# Binding around a loop valine of pyridoxamine 5'-phosphate oxidase

A valine on a short loop, next to an aspartate, marked this site on pyridoxamine 5'-phosphate oxidase from Actinomycetes. Its designed partner was a 70-residue minibinder. Every structure and binding outcome here came from computation, not experiment.

Target: MDTASAPTGPAAAGELTSEECWERLARHELGRLAYRLVDEVHLVPINYVVDGGALLFRTAAGGKLLAAALHSEVALEIDWHDTSSAWSVVARGRLRRLDEREEHRLDAEVRQSWLEGPTYDVVELRPTVVTGRSFQLRARPAELADAD

Starting binder: HNNSFEFDLEEFLEFLRREYPHLSEDLFEFAREVWEENEGRVNAFFESLRERLSPGDFRMVKRAFFEYLQ

Predicted structure:
Amino acid sequence: MDTASAPTGPAAAGELTSEECWERLARHELGRLAYRLVDEVHLVPINYVVDGGALLFRTAAGGKLLAAALHSEVALEIDWHDTSSAWSVVARGRLRRLDEREEHRLDAEVRQSWLEGPTYDVVELRPTVVTGRSFQLRARPAELADAD
Amino acid sequence: HNNSFEFDLEEFLEFLRREYPHLSEDLFEFAREVWEENEGRVNAFFESLRERLSPGDFRMVKRAFFEYLQ
């Protein structure tokens, strides 16, 4: 089997394809956003939606910490497991604030905010790299051995 | 002036002026120059400050920045 080193073939064993990563991103809504500010690493939960190859989420207006991280390299991580298998997805890119004309891309959640509360900014993470892994969890010997 | 989500250097400098009244206006003008040189990118701004300020001055500015963010 001779591959031309092109990535058009099957994903490496244990790796998720780009399509598989995006399917998982689309099915989830809570991720962990990691970013560096000065020399500190921050990690916060965010609720996001997938739109057009990007991840969108709201922040409270005046959120100084995350606003200071705009245009920085960030990573968003999601994962899942059951008793026998697991997977994870990491999306890396930069944050950008959406302008007013773009905010409609988050329509499903805008209607819930219109009644009251603070104004929100909508932030986009457009990943330049999305990677994922899947793996089997090792069974305890007593549970999966043919003895019992 | 409805850009409430972006980091505003001038707001941070006013915080510095209020909370650290001994700082000279020369430092604020220097910070504005470094901010422009780094195209308003916070991490690049602080990397430049680390290279050009004394270690003690850099630590003070960093501490103040995180106080301001709270």

Initially, binder Phe46, Phe65 and Phe66 gathered around that valine, target Val38, while binder Arg50 and Lys62 paired with target Asp39. Each variant was built on and compared with the working design, the best so far.

## Phe5Arg, Phe66Trp and Leu69Gln

Binder loop residue Phe5 lay against target Leu66, Leu70 and Val123. On helix 4, binder Phe66 touched target Leu37, Val38 and Glu40, and binder Leu69 met target Lys64 and Leu65. Predicted engagement was greatly reduced. No reliable pose emerged, so the cause remained unclear.

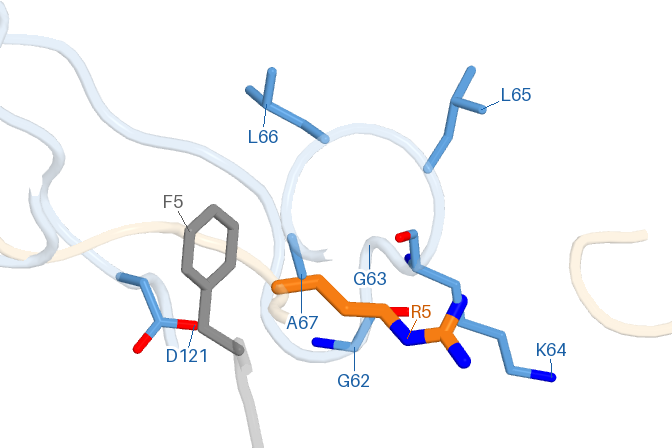
Binder Phe5Arg overlaid on the earlier pose near target Leu66, Ala67 and Asp121, with the old side chain gray, the new orange and target residues blue. Dashes in these pictures mark polar contacts in a single prediction; the text follows the consensus of the predictions, so the two can differ.

## Glu47Arg, Arg50Gln and Lys62Arg

Binder Glu47, on helix 3, formed a salt bridge with target Arg36, as binder Arg50 (helix 3) and Lys62 (helix 4) did with target Asp39. Modelled binding moved downward. The pose was uncertain, but arginine facing target Arg36 could have turned attraction into repulsion.

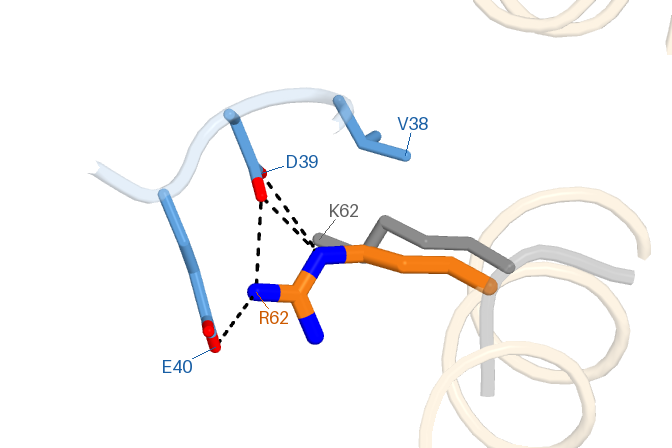
Binder Lys62Arg with target Val38, Asp39 and Glu40.

## Asn3Tyr and Asn43Phe

Binder loop residue Asn3 had no stable contact, whereas Asn43, on helix 3, hydrogen-bonded to target Ser72 and the backbone of target Arg36 and Val38. Predicted affinity diminished sharply. The binder could not be placed reliably, perhaps because a phenyl ring cannot supply those bonds.

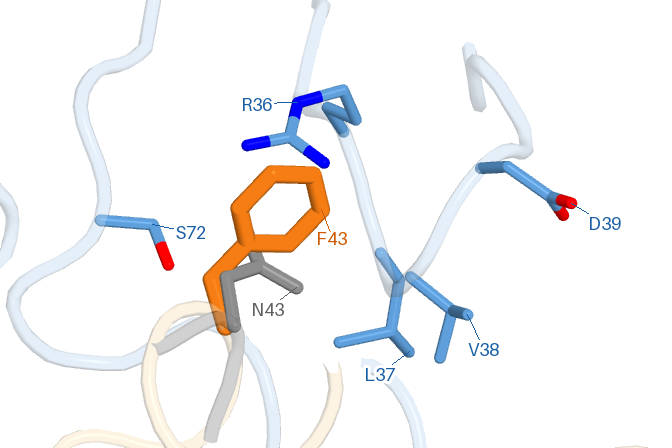
Binder Asn43Phe overlaid on the earlier pose near target Arg36, Val38 and Ser72.

## Asn43Gln and Phe58Tyr

Binder Asn43, with its hydrogen bonds, changed alongside Phe58, which grazed target Val38 from helix 4. The computed effect was strongly unfavorable. No dependable pose resulted. Glutamine keeps the amide, but its extra carbon may have carried that group past its partners.

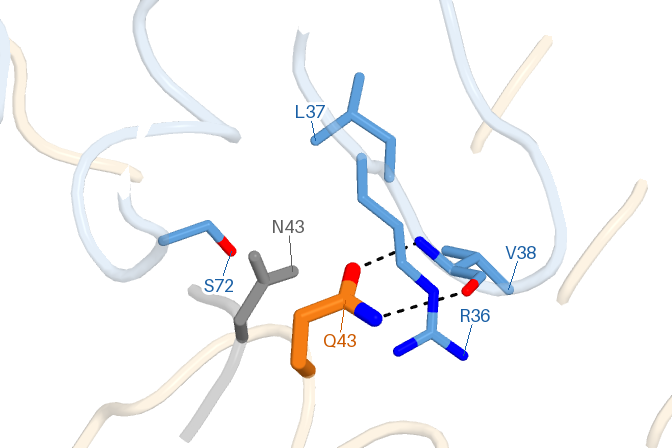
Binder Asn43Gln with target Arg36, Val38 and Ser72.

## Val34Ser and Glu51Lys

Binder Val34 (helix 2) and Glu51 (helix 3) made no lasting target contact. Predicted engagement was comparable, and the working design stayed. Neither replacement engaged the target. Binder Val42 gained target Leu37, while binder Glu47 lost its salt bridge without evident net cost.

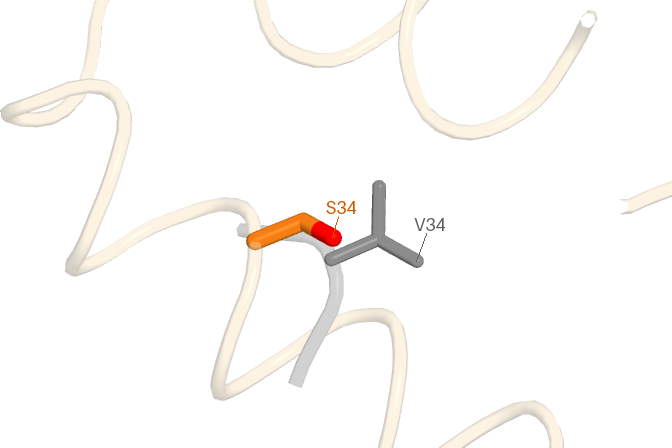
Binder Val34Ser, with no target residue close enough to draw.

## Leu27Val, Arg41Ile and Glu47Asp

Binder Leu27 (helix 2) and Arg41 (a loop) lacked steady contacts, while Glu47 paired with target Arg36. Modelled binding moved upward, and all three substitutions were carried forward. Binder Asp47 kept the bridge, Ile41 brushed target His71, Ser72 and Arg94, and binder Phe58 settled against target Val38. A shorter acid or added nonpolar contact may have helped.

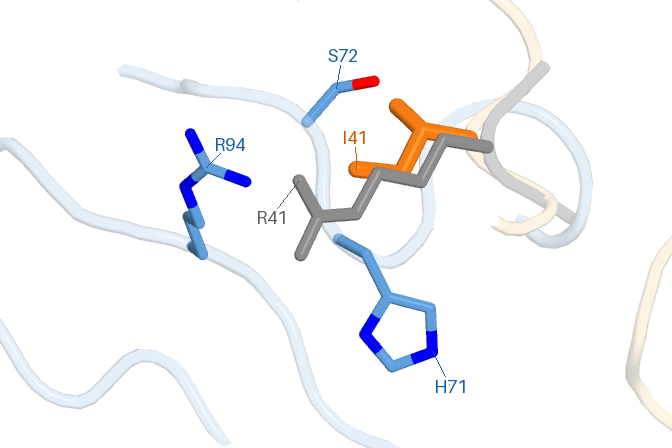
Binder Arg41Ile with target His71, Ser72 and Arg94.

## Phe5Asn, Val42Leu and Phe66Val

Binder Phe5 touched target Leu70 and Val123, binder Val42 (helix 3) met target Ala68, and binder Phe66 covered target Leu37 and Val38. Predicted affinity fell steeply. The pose was unresolved, though removing two rings plausibly sacrificed packing.

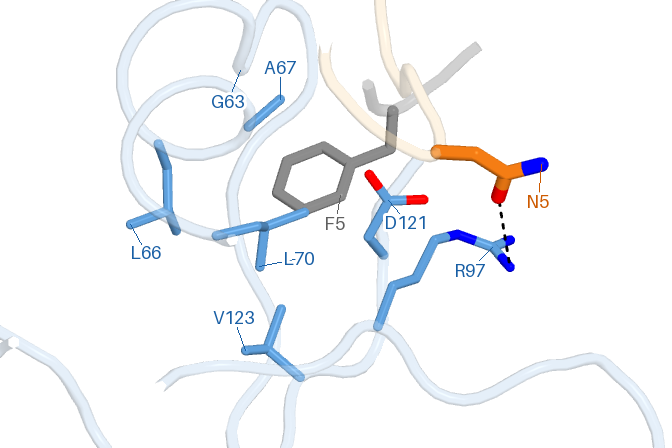
Binder Phe5Asn with target Leu70, Arg97 and Val123.

## Phe5Lys and Leu69Asp

Binder Phe5 occupied the patch around target Leu70, and binder Leu69 rested on target Lys64 and Leu65. The computed effect was roughly neutral, and neither substitution was kept. The pose shifted: binder Lys5 skimmed target Gly62, binder Asp69 had no steady partner, and binder Asn43 gained a hydrogen bond to the backbone of target Ala68. Rearrangement may have offset the lost packing.

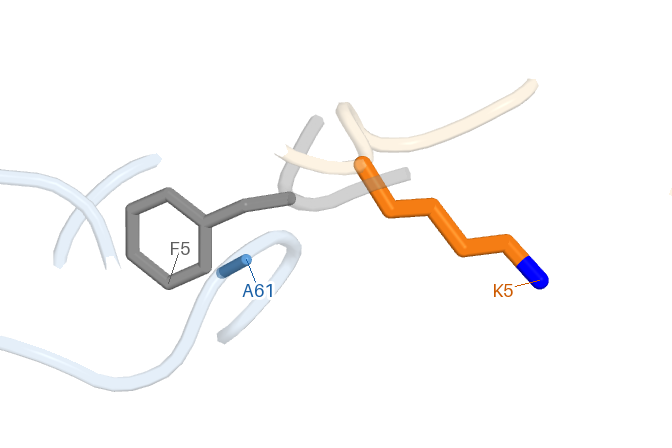
Binder Phe5Lys near target Ala61, with both binders superimposed.

## Arg63Asp and Tyr68His

On binder helix 4, Arg63 had no regular contact, while Tyr68 lay against target Lys64 and shared a backbone hydrogen bond with it. Predicted engagement improved, and both substitutions joined the working design. Binder His68 only grazed that lysine, and Asp63 found no partner, so the contacts did not explain the gain.

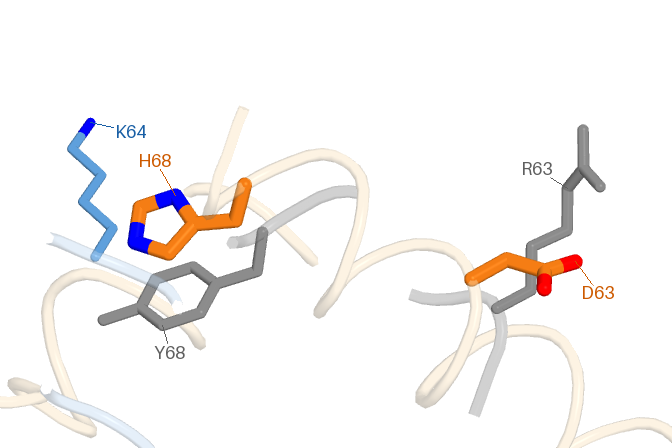
Binder Tyr68His and Arg63Asp with target Lys64.

## Phe5Met, Asn43Gln and Phe66Leu

Binder Phe5 covered the target's Leu70 patch, while binder Asn43 and Phe66 held the stretch around target Val38. Modelled binding moved far downward. No trustworthy pose remained. Both rings gave way to residues that were still hydrophobic, and suspicion again fell on the lengthened amide, although it was not tested alone.

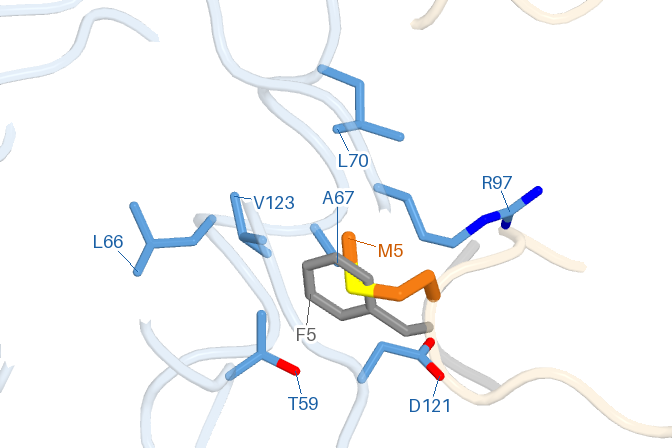
Binder Phe5Met with target Leu66, Leu70 and Val123.

## Arg50Lys and Lys62Tyr

Binder Arg50 now only brushed target Val38 and Asp39, while binder Lys62 leaned on the valine and bridged to the aspartate. Predicted affinity diminished greatly. Binder Tyr62 kept the valine contact without the bridge, Lys50 scarcely reached the aspartate, and Phe5 lost some packing. Leaving target Asp39 poorly paired probably contributed.

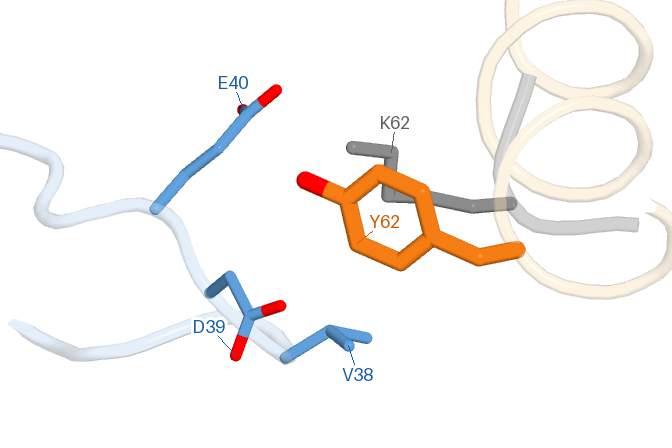
Binder Lys62Tyr with target Val38, Asp39 and Glu40.

## Phe46Tyr and Arg50Met

On binder helix 3, Phe46 pressed against target Val38, and Arg50 lightly touched the same loop. The computed effect was unfavorable. The binder took a different pose, with its Tyr46 on target Val44 and Pro45 and its Met50 disengaged. The added hydroxyl or the missing charge may have disfavored the original arrangement.

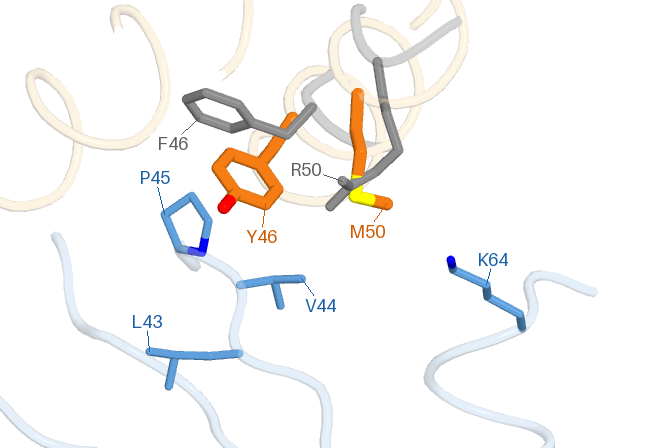
Binder Phe46Tyr and Arg50Met near target Val44 and Pro45, with both binders superimposed.

## Asn2His and Asp47Gln

Binder loop residue Asn2 grazed target Asp121, and binder Asp47 paired with target Arg36. Predicted engagement was reduced. Binder His2 brushed target Glu100 and Asp121, while binder Gln47 lost the bridge and Phe5 traded contacts. Charge loss may have mattered, although that bridge had lapsed once before without penalty.

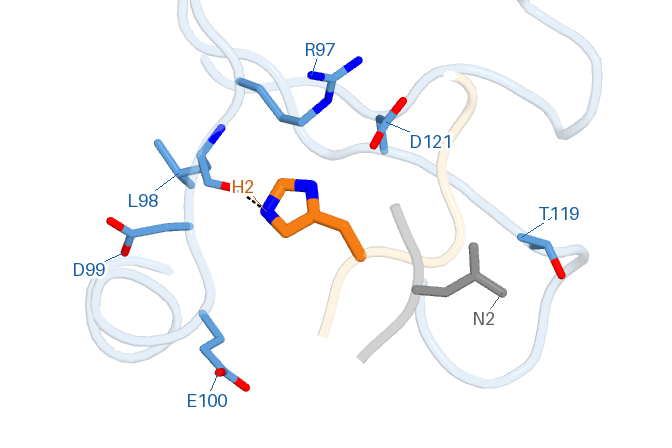
Binder Asn2His with target Glu100 and Asp121.

## Asn43Phe and Phe66Asn

Binder Asn43 bonded to the backbone around target Val38, while binder Phe66 covered side chains there. Modelled binding dropped a long way. The pose was indeterminate, and exchanging polar and aromatic groups probably mismatched both surfaces.

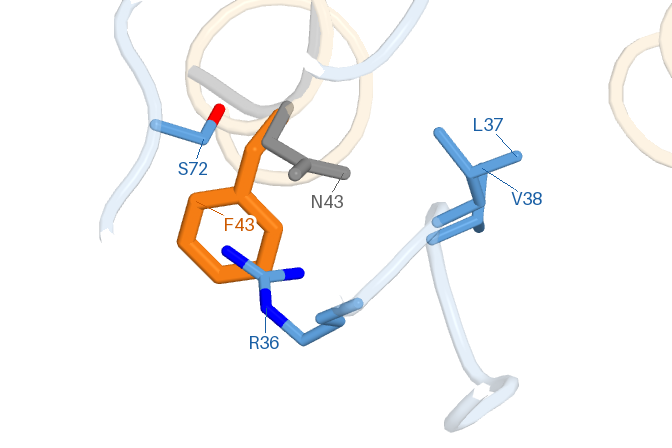
Binder Asn43Phe overlaid on the earlier pose near target Arg36, Val38 and Ser72.

## Lys62Asn and Phe66Leu

Binder Lys62 paired with target Asp39, and binder Phe66 spanned target Leu37, Val38 and Glu40. Predicted affinity diminished. Binder Asn62 made only glancing contact, and Leu66 no longer reached the valine. The smaller side chains apparently left this loop less well held.

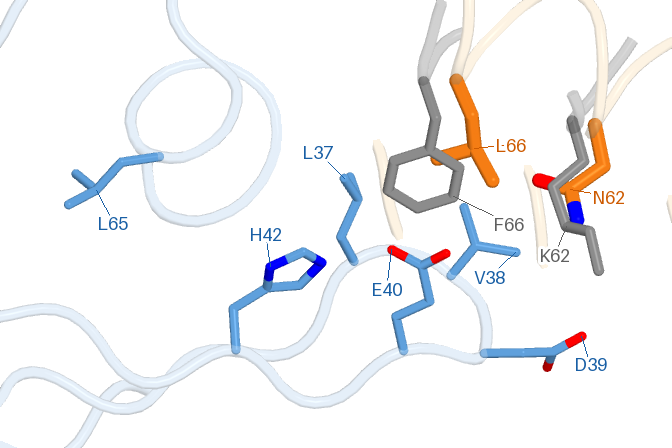
Binder Phe66Leu and Lys62Asn with target Leu37, Val38, Asp39 and Glu40.

## Ser4Asn and Arg50His

Binder loop residue Ser4 lacked a steady partner, and Arg50 skimmed target Val38 and Asp39. The computed effect was unfavorable. Binder Asn4 grazed target Arg97, while binder His50 lost touch. Even a loosely placed arginine may have offered useful attraction to the aspartate.

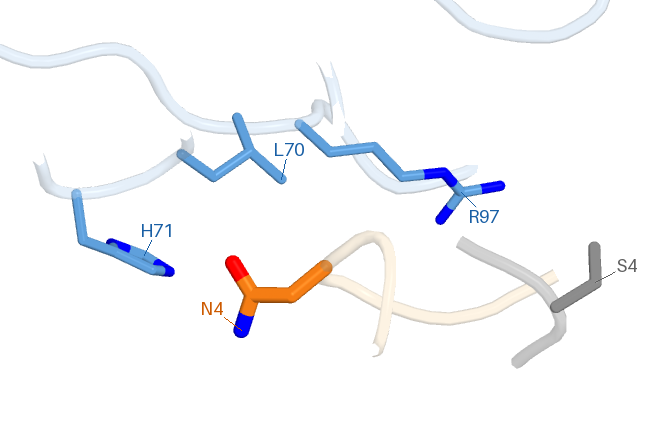
Binder Ser4Asn near target Leu70, His71 and Arg97, with both binders superimposed.

## Phe5Lys, Asn43Asp and Phe66His

Binder Phe5 sat by target Leu70, and binder Asn43 and Phe66 engaged target Val38 and its neighbors. Predicted engagement was sharply reduced. No pose was convincing. Aspartate lacks asparagine's side-chain hydrogen-bond donor, one possible cause among three changes.

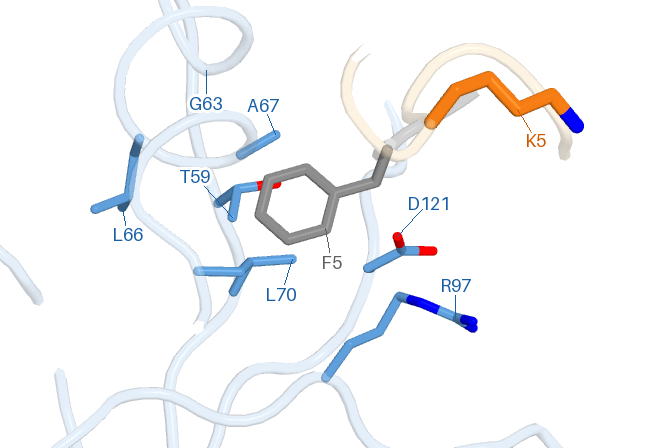
Binder Phe5Lys with target Leu66, Leu70 and Arg97.

## Asn2Tyr and Phe5Trp

Binder Asn2 brushed target Asp121, while binder Phe5 contacted a patch including target Leu66, Ala67, Leu70 and Arg97. Modelled binding moved upward, and both substitutions were kept. Binder Tyr2 made no stable contact. Binder Trp5 lay against target Lys64, Ala67 and Ala68, with backbone hydrogen bonds to target Ala61 and Arg97. The larger ring may have seated the binder's loop better.

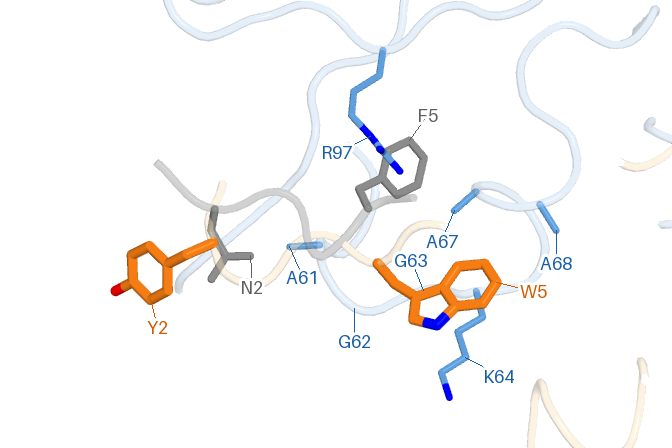
Binder Phe5Trp and Asn2Tyr with target Ala61, Lys64, Ala67, Ala68 and Arg97.

## Asn3His and Trp5Phe

Binder Asn3 grazed target Ala61 and Gly62, and binder Trp5 held the contacts just described. Predicted affinity diminished. Binder His3 reached target Tyr120, but binder Phe5 lacked the bond to target Ala61 and the contact with target Ala68. This supported a role for tryptophan without isolating it.

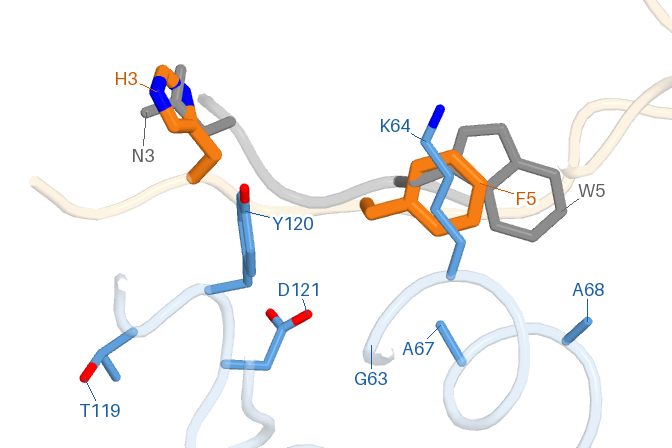
Binder Trp5Phe and Asn3His with target Lys64, Ala67, Ala68 and Tyr120.

## The resulting design

The best design carried Asn2Tyr, Phe5Trp, Leu27Val, Arg41Ile, Glu47Asp, Arg63Asp and Tyr68His. Its interface was confidently modelled, and its predicted binding far exceeded that of the start.

Final binder: HYNSWEFDLEEFLEFLRREYPHLSEDVFEFAREVWEENEGIVNAFFDSLRERLSPGDFRMVKDAFFEHLQ

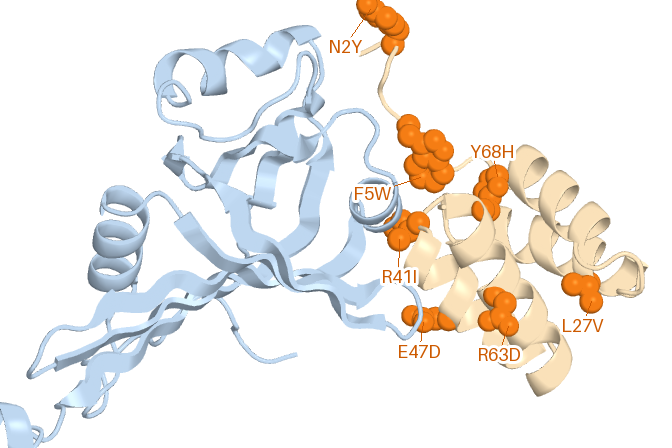
The final complex, with the target pale blue, the binder pale orange and side chains that differ from the start as orange spheres.

## What this target wants from a binder

The predictions favored asparagine at binder position 43, bonded to target Ser72 and the backbone of target Arg36 and Val38. Every variant with phenylalanine, glutamine or aspartate there fared far worse. They also favored binder Phe46 and Phe66 around target Val38, alongside the untested binder Phe65. Charges were best matched, with binder Arg50 and Lys62 facing target Asp39 and an acid at binder position 47 facing target Arg36.

At the target's short helix, the preferred design placed binder Trp5 and Val42 against target Ala68. Binder Ser4 and Glu6 added polar links to target Asp121 and Arg97, respectively. Binder position 5 allowed some latitude, since lysine was tolerated once, with Leu69Asp and a shifted pose.

Because substitutions always came in groups, these preferences remained inferences. The predictions argued against altering the binder's amide at 43, replacing its phenylalanines at 46 and 66, or removing its charges at 47, 50 and 62.